The target was an ArpU family transcriptional regulator from Leuconostoc.

Target sequence: MQIVTYDIDKKEVKHFLQQLPKIAIVAHINLANQQLSSRTLSDMPVNSNNRNTTLDMLDRTMEARNVISRVIEALEHMPHDSYKNIIKLRYLYELSYENIGDQLAISSRHVIRLIQDKALKKFALAYGMFD

Starting binder sequence: SPEEFLRKLPKDDAEENQRALNAVHREIDKIADIVFDLKEDINSGELSGEEVEEFKRTIEELDKELDELEIIRREIKRRLRIIEEENQ

Modelled complex:
């Protein structure tokens, strides 16, 4: 049996995750919502009937919503709660490395190392972001 | 310098010290993320030997800035703890 290994560009994964707050604004989604799930996203209204929305803006909103939904699905399928939690704290809830460390009772350097060495790779595998 | 930054920050002003703490955390995050990217670039194998040495020097300079920010952070947290204890 052969094991397939993936080449993951962690810098690209980090930069993608860093864009989530901007994408969420376009999607009209609150990333800090603790009840956010793939099911709640699928139940959101597609057409707001907002008089200020053009067809092009609706397309961009739907594309952004699809990206956020895929991120949430990836997080739900991550097998390790600690890596999932660190990704959420950093990139969805936008906590500083120091505040994450305070909350988890570990150093900020340890938080950064977990992200750099482990969490980004695990997220990328679940999301399908690899070469 | 840590001393100059802290001198301008009133010791007993909780709001100013909290605002400064938030700014210090954002600056630490920014610098840490730059160091992250520089380290990944070095590990990529796509840089020349001269570029690798330049990036390593930049990382060393940024690490010094992180050390200074940590000194400032610790003092601000000390001040805020004292203020909180006085207010119960």
């Amino acid at each position: 049996m052969q094991i397939v290994t993936y080449d993951i560009d962690k810098k690209e994964v980090k930069h993608f995750l860093q864009q989530l707050p901007k994408i969420a604004i376009v999607a009209h989604i609150n990333l800090a919502n603790q009840q956010l799930s793939s099911r709640t996203l699928s139940d959101m209204p597609v057409n707001s009937n907002n008089r200020n929305t053009t067809l092009d803006m609706l397309d961009r909103t739907m594309e952004a919503r699809n990206v956020i939904s895929r991120v949430i699905e990836a997080l739900e399928h991550m097998p390790h709660d600690s890596y999932k939690n660190i990704i959420k704290l950093r990139y969805l809830y936008e906590l500083s490395y120091e505040n994450i460390g305070d909350q988890l009772a570990i150093s900020s350097r340890h938080v950064i190392r977990l992200i750099q060495d482990k969490a980004l790779k695990k997220f990328a595998l679940a999301y399908g972001m690899f070469d | 310098s840590p001393e100059e930054f802290l001198r301008k920050l009133p010791k007993d002003d909780a709001e100013e010290n909290q605002r400064a703490l938030n700014a210090v955390h954002r600056e630490i995050d920014k610098i840490a993320d730059i160091v992250f990217d520089l380290k990944e670039d070095i590990n990529s194998g796509e840089l020349s030997g001269e570029e690798v040495e330049e990036f390593k020097r930049t990382i060393e300079e940024l690490d010094k800035e992180l050390d200074e920010l940590e000194i400032i952070r610790r003092e601000i947290k000390r001040r805020l703890r004292i203020i909180e204890e006085e207010n119960q």

All structures, and all gains, losses and neutral effects described here, were computed rather than measured.

The first step made the replacement E40K in helix 2 of the starting binder, which served as the reference. E40 lay against target K10 and K11, forming a salt bridge with K10 and a hydrogen bond with target Q116. Once E40K was made, the predicted interaction was severely undermined. No reliable binding pose emerged, probably because a positive charge now faced the target's lysines.

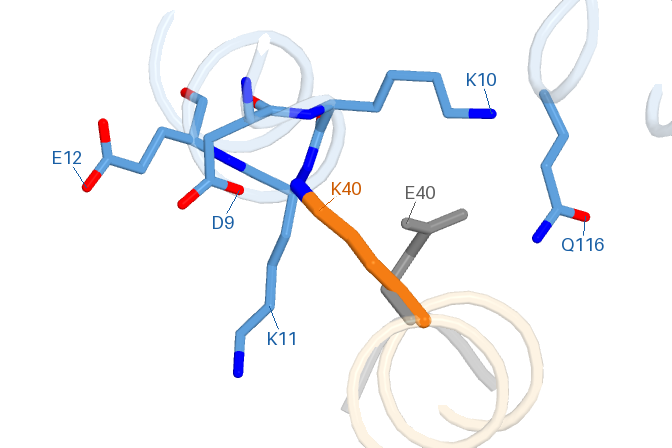
E40K near target K10, K11 and Q116, with the old side chain in gray, the new one in orange and target residues in blue. Throughout, dashed lines are the polar contacts of just the one model drawn; the text goes by what most predictions agree on, which may be fewer bonds.

F36D, also in helix 2, replaced a ring that rested on target K10, K14, Q116 and L120. Modeling suggested that F36D, versus the reference, greatly loosened binding. The variant could not be placed with confidence. A small, charged aspartate presumably could not cover the nonpolar surface offered by the leucine and the lysine stems.

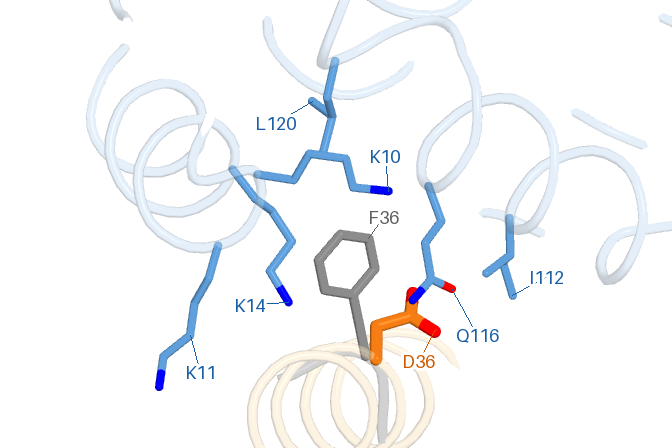
F36D with target K10, K14, Q116 and L120.

E40D shortened the acid that reached target K10, K11 and Q116 by one methylene group. Predicted affinity for this variant went down sharply, and its position on the target was uncertain. Since the charge was retained, the reach of glutamate appeared to matter.

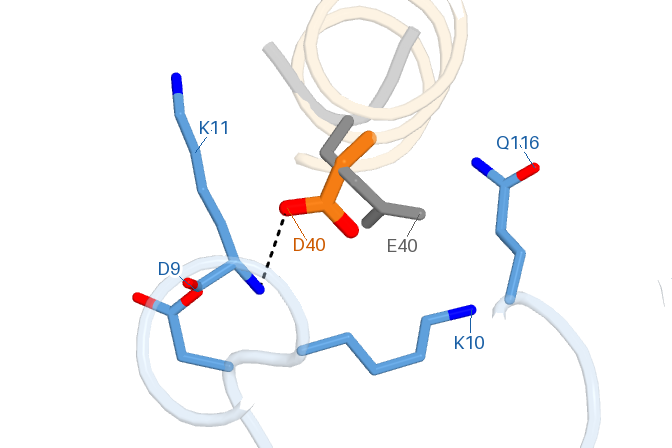
E40D beside target K10, K11 and Q116.

D29I changed a helix 2 aspartate that contacted target R90, S96 and Y97, pairing with the charge of R90 and hydrogen bonding to the Y97 backbone. The replacement was predicted to leave the binder far less able to bind. No dependable complex was obtained, plausibly because isoleucine could supply neither polar interaction.

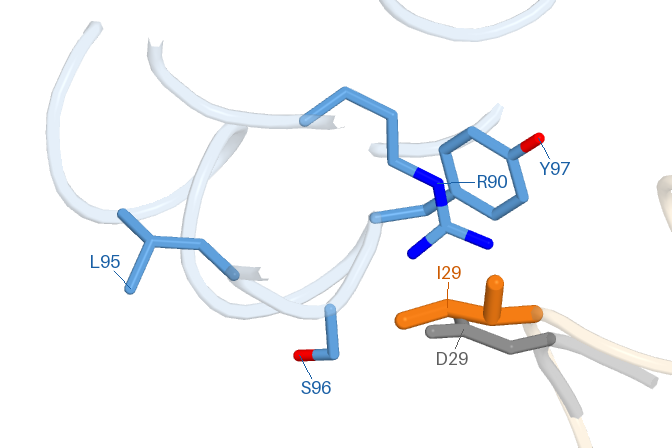
D29I with target R90, S96 and Y97.

D33E lengthened a helix 2 acid. D33 formed salt bridges with target K14 and R90, a backbone hydrogen bond with K14 and hydrogen bonds with Q18 and Y97, and also leaned on Y97. If D33E were made, binding would be expected to suffer badly. The binding mode was unresolved, suggesting that this polar network needed the carboxylate at the distance set by aspartate.

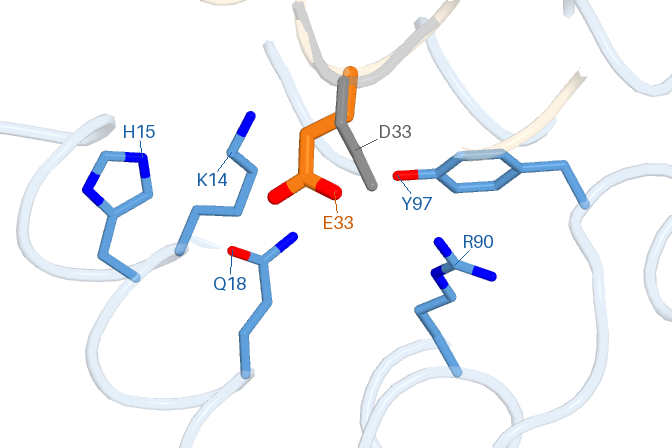
D33E among target K14, Q18, R90 and Y97.

D29N converted the acid facing target R90 and the Y97 backbone into an amide of similar size. With this replacement, the computed interaction was greatly weakened, and no convincing pose remained. Asparagine can still form hydrogen bonds, so this result and that of D29I pointed to a need for the negative charge.

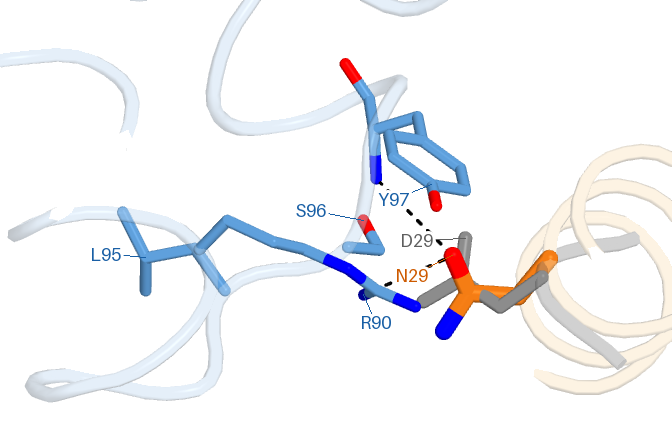
D29N near target R90, S96 and Y97.

The next step combined H25Q/E40D in helix 2. H25 lay against target S96 and E98, while E40 engaged target K10, K11 and Q116. The model indicated that the pair bound much more loosely than the reference, with no well-defined orientation. E40D alone had been enough for such a loss, so the effect of H25Q could not be judged.

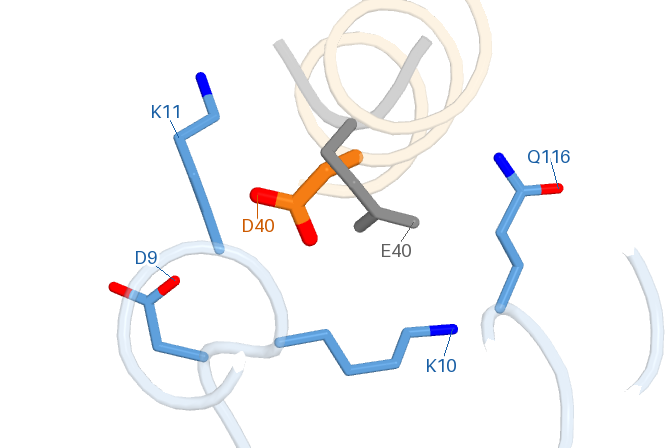
E40D from the H25Q/E40D variant, with target K10, K11 and Q116.

H25M exchanged the ring touching target S96 and E98 for a flexible, nonpolar chain. Predicted affinity fell steeply, and the binder had no trustworthy placement. The flat shape or polarity of histidine may have suited this polar patch, although its contacts did not fully explain so large an effect.

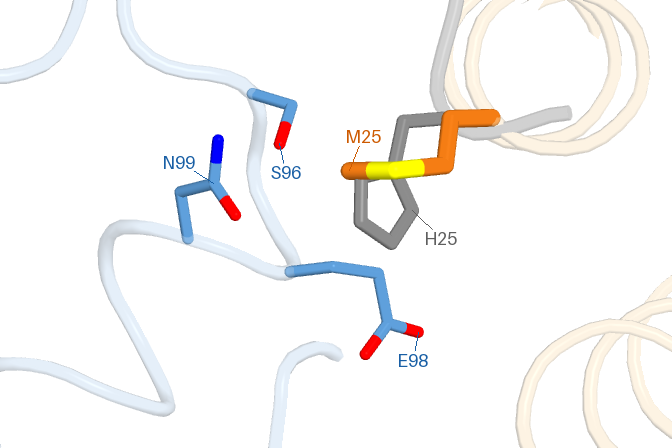
H25M beside target S96, E98 and N99.

I28H/F36Y altered helix 2 at I28, which only grazed target E98, and at F36, which covered target K10, K14, Q116 and L120. The variant was computed to be less able to bind the target. H28 settled against E98, and Y36 hydrogen bonded to K10 but retained packing only with Q116. Binder D33 also lost its backbone hydrogen bond with target K14, its hydrogen bond with Q18 and its salt bridge with R90. The added hydroxyl may have shifted the helix, but this step did not separate the replacements.

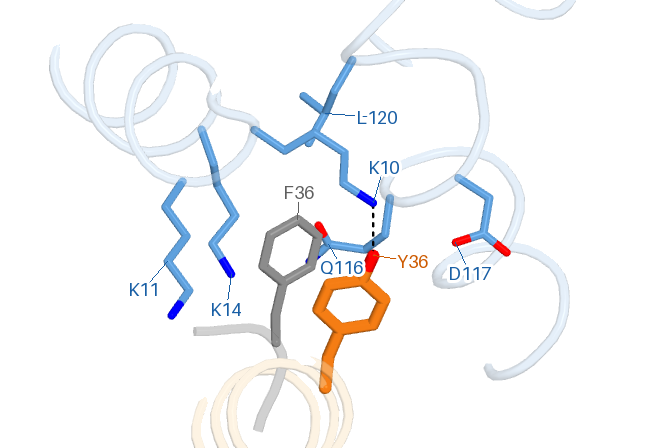
F36Y from the I28H/F36Y variant, with target K10, K14, Q116 and L120.

D37W replaced a helix 2 acid that touched target K11, formed a salt bridge with K14 and hydrogen bonded to H15. Were D37W made, binding would be heavily compromised, according to the prediction. No reliable pose was found. The missing charge, the bulk of the indole or both could have been responsible.

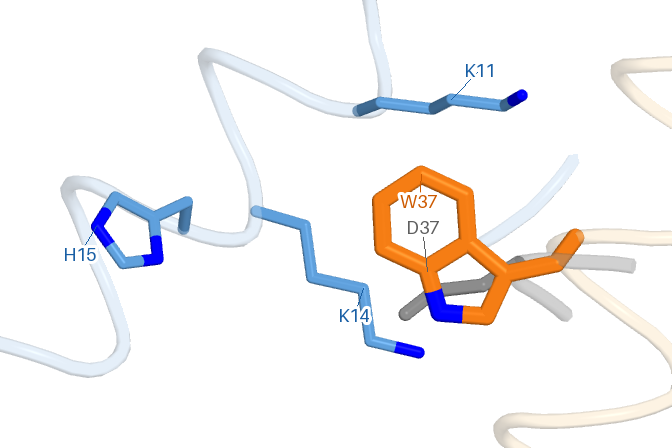
D37W with target K11, K14 and H15.

I71A trimmed a helix 3 residue that had no consistent contact with the target. Once I71A was made, the predicted interaction was strengthened, and this variant became the reference. A71 made no lasting contact either, so direct contacts did not explain the gain. The smaller side chain might have changed how the binder's helices settled together.

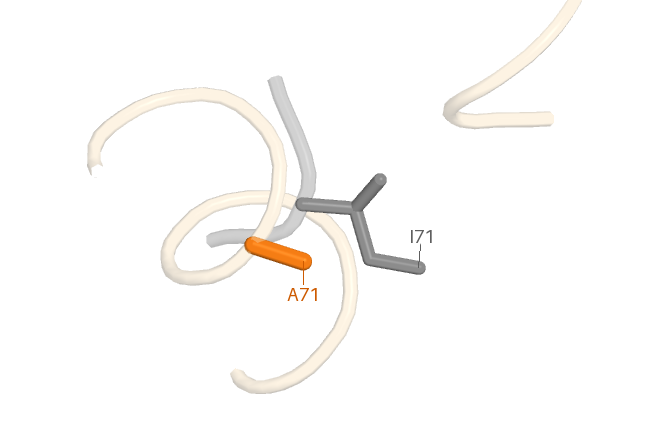
I71A in the binder, with no target residue near enough to be drawn.

F36Y was then tested alone on the new reference, where F36 contacted target K10, K11, K14, Q116 and L120 and had a backbone hydrogen bond with Q116. Modeling suggested that the added hydroxyl loosened binding drastically, leaving the arrangement of the complex uncertain. Together with F36D, this implied that the site preferred a wholly nonpolar side chain.

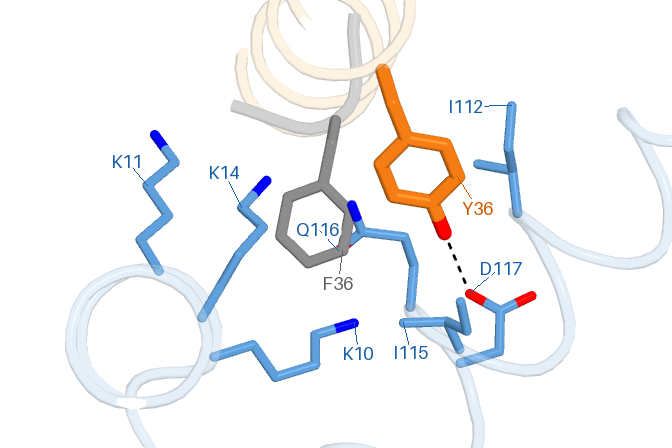
F36Y among target K10, K11, K14, I112 and Q116.

D29L put leucine in place of the aspartate that lay against target S96 and bonded to R90 and the Y97 backbone. Predicted affinity dropped far below that of the reference, and no credible pose was obtained. Leucine branches as aspartate does, so shape apparently could not stand in for charge.

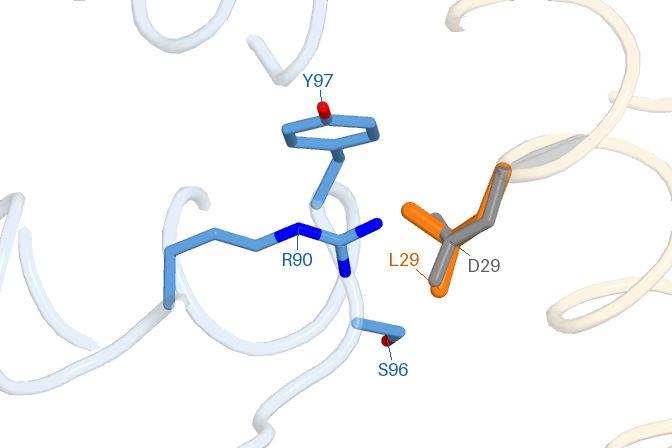
D29L beside target R90, S96 and Y97.

H25R/R73F involved helices 2 and 3. H25 touched target S96 and E98, while R73 lay along E98 and formed salt bridges with it and target D102. The pair was predicted to leave the binder much less able to bind, with no clear placement. Phenylalanine could not pair with the target's acids, but H25M had shown that position 25 was sensitive too, so either replacement might have contributed.

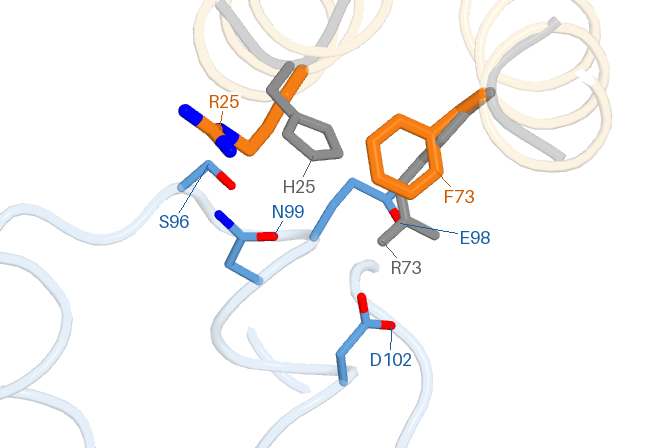
H25R/R73F with target S96, E98, N99 and D102.

D33W/E40W introduced tryptophans where D33 engaged target K14, R90 and Y97 and where E40 engaged target K10, K11 and Q116. If both were made, binding would be expected to be severely impaired. The complex could not be modeled with confidence. Neither position had accepted even the other acid, so large uncharged rings were probably mismatched in both size and charge.

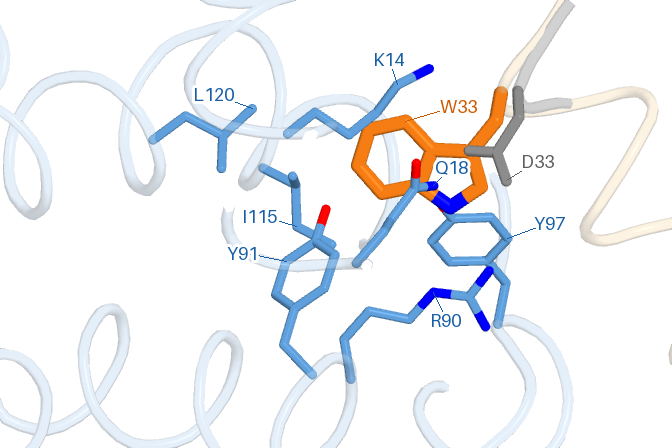
D33W from the D33W/E40W variant, with target K14, Q18, R90 and Y97.

A32L/L38M changed helix 2 at A32, which touched target Y97, and at L38, which had no persistent target contact. With both replacements made, the computed interaction was strengthened, and the variant, still carrying I71A, became the reference. L32 kept the contact with Y97 and extended to target S108 and I112, while M38 stayed out of the interface. Binder F36 also gained contact with target I112, and binder L66 with target R109. Leucine filling spare room at position 32 was the likeliest explanation, though neither replacement was tested alone.

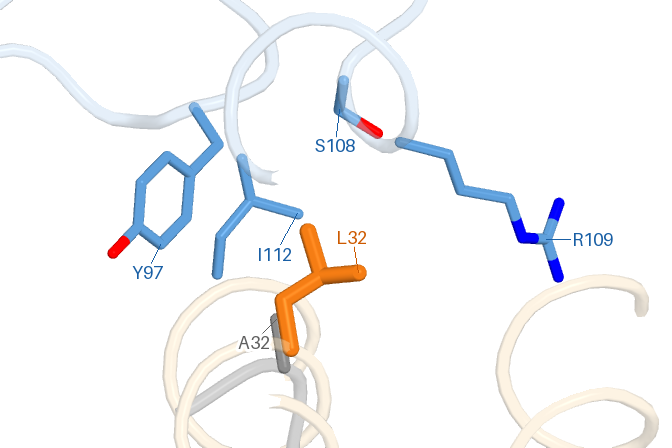
A32L from the A32L/L38M variant, with target Y97, S108, R109 and I112.

H25L/D29Y replaced the histidine lying on target S96 and E98 and the aspartate bonded to target R90 and the Y97 backbone. The model suggested far looser binding than for the reference and gave no dependable pose. Each position had been sensitive on its own, and loss of the histidine ring, the charge or both probably accounted for the result.

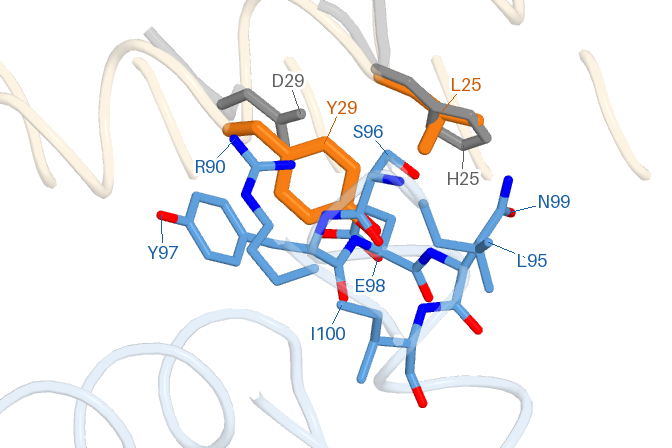
H25L/D29Y near target R90, S96, Y97 and E98.

K39E reversed the charge of a helix 2 residue that only brushed target Q116. Predicted affinity stayed about the same, and the replacement was not carried forward. E39 formed a hydrogen bond with Q116, while binder F36 lost its backbone hydrogen bond with that residue, so the changes may have offset each other.

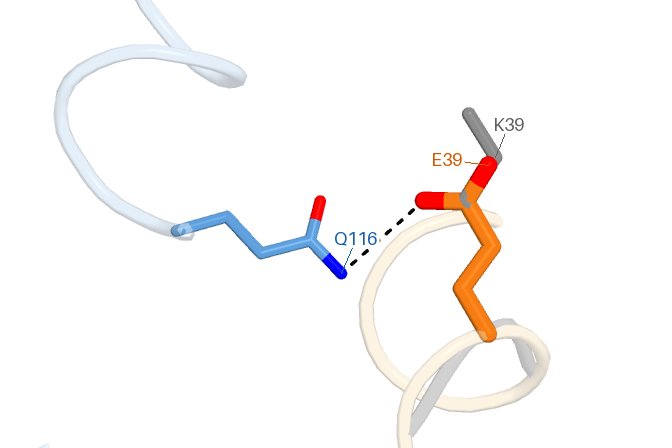
K39E beside target Q116.

The best design overall carried A32L/L38M/I71A. It was predicted to bind far better than the starting design, and its interface was modeled with confidence.

Final binder sequence: SPEEFLRKLPKDDAEENQRALNAVHREIDKILDIVFDMKEDINSGELSGEEVEEFKRTIEELDKELDELEAIRREIKRRLRIIEEENQ

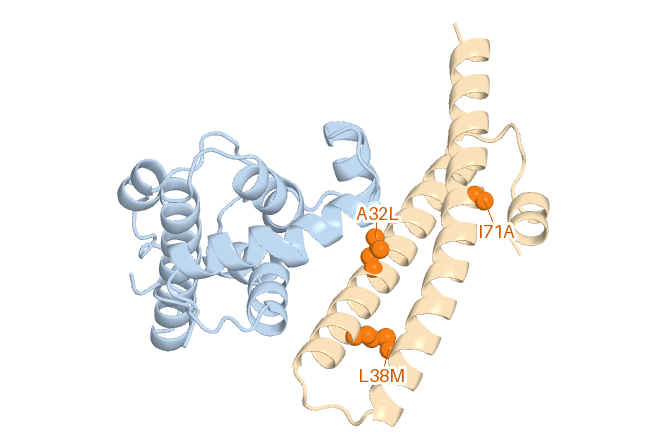
The whole final complex, with the target in pale blue, the binder in pale orange and the side chains changed by A32L/L38M/I71A as orange spheres.

Overall, the predictions favored a helix 2 that presented precisely sized acids to the target's basic residues. These were aspartate at binder position 29 for target R90 and the Y97 backbone, aspartate at 33 for K14, Q18, R90 and Y97, aspartate at 37 for K11 and K14, and glutamate at 40 for K10, K11 and Q116. Between these acids, the best design placed nonpolar side chains: phenylalanine at 36 against the target's lysines, I112, Q116 and L120, and leucine at 32 against Y97, S108 and I112, the latter supported only in combination with L38M. Histidine was preferred at 25, beside target S96 and E98.

Further charge pairs surrounded this core in the final model, although none was tested in isolation. Binder D41 paired with target K11, binder D63, D67 and E70 with target R109, binder R73 with target E98 and D102, and binder K77 with D102. Away from the interface, alanine was favored over isoleucine at binder position 71. The predictions argued against removing or reversing the charges at binder positions 29, 33, 37 and 40, exchanging aspartate and glutamate at 33 or 40, adding polarity at 36, and giving up the histidine at 25.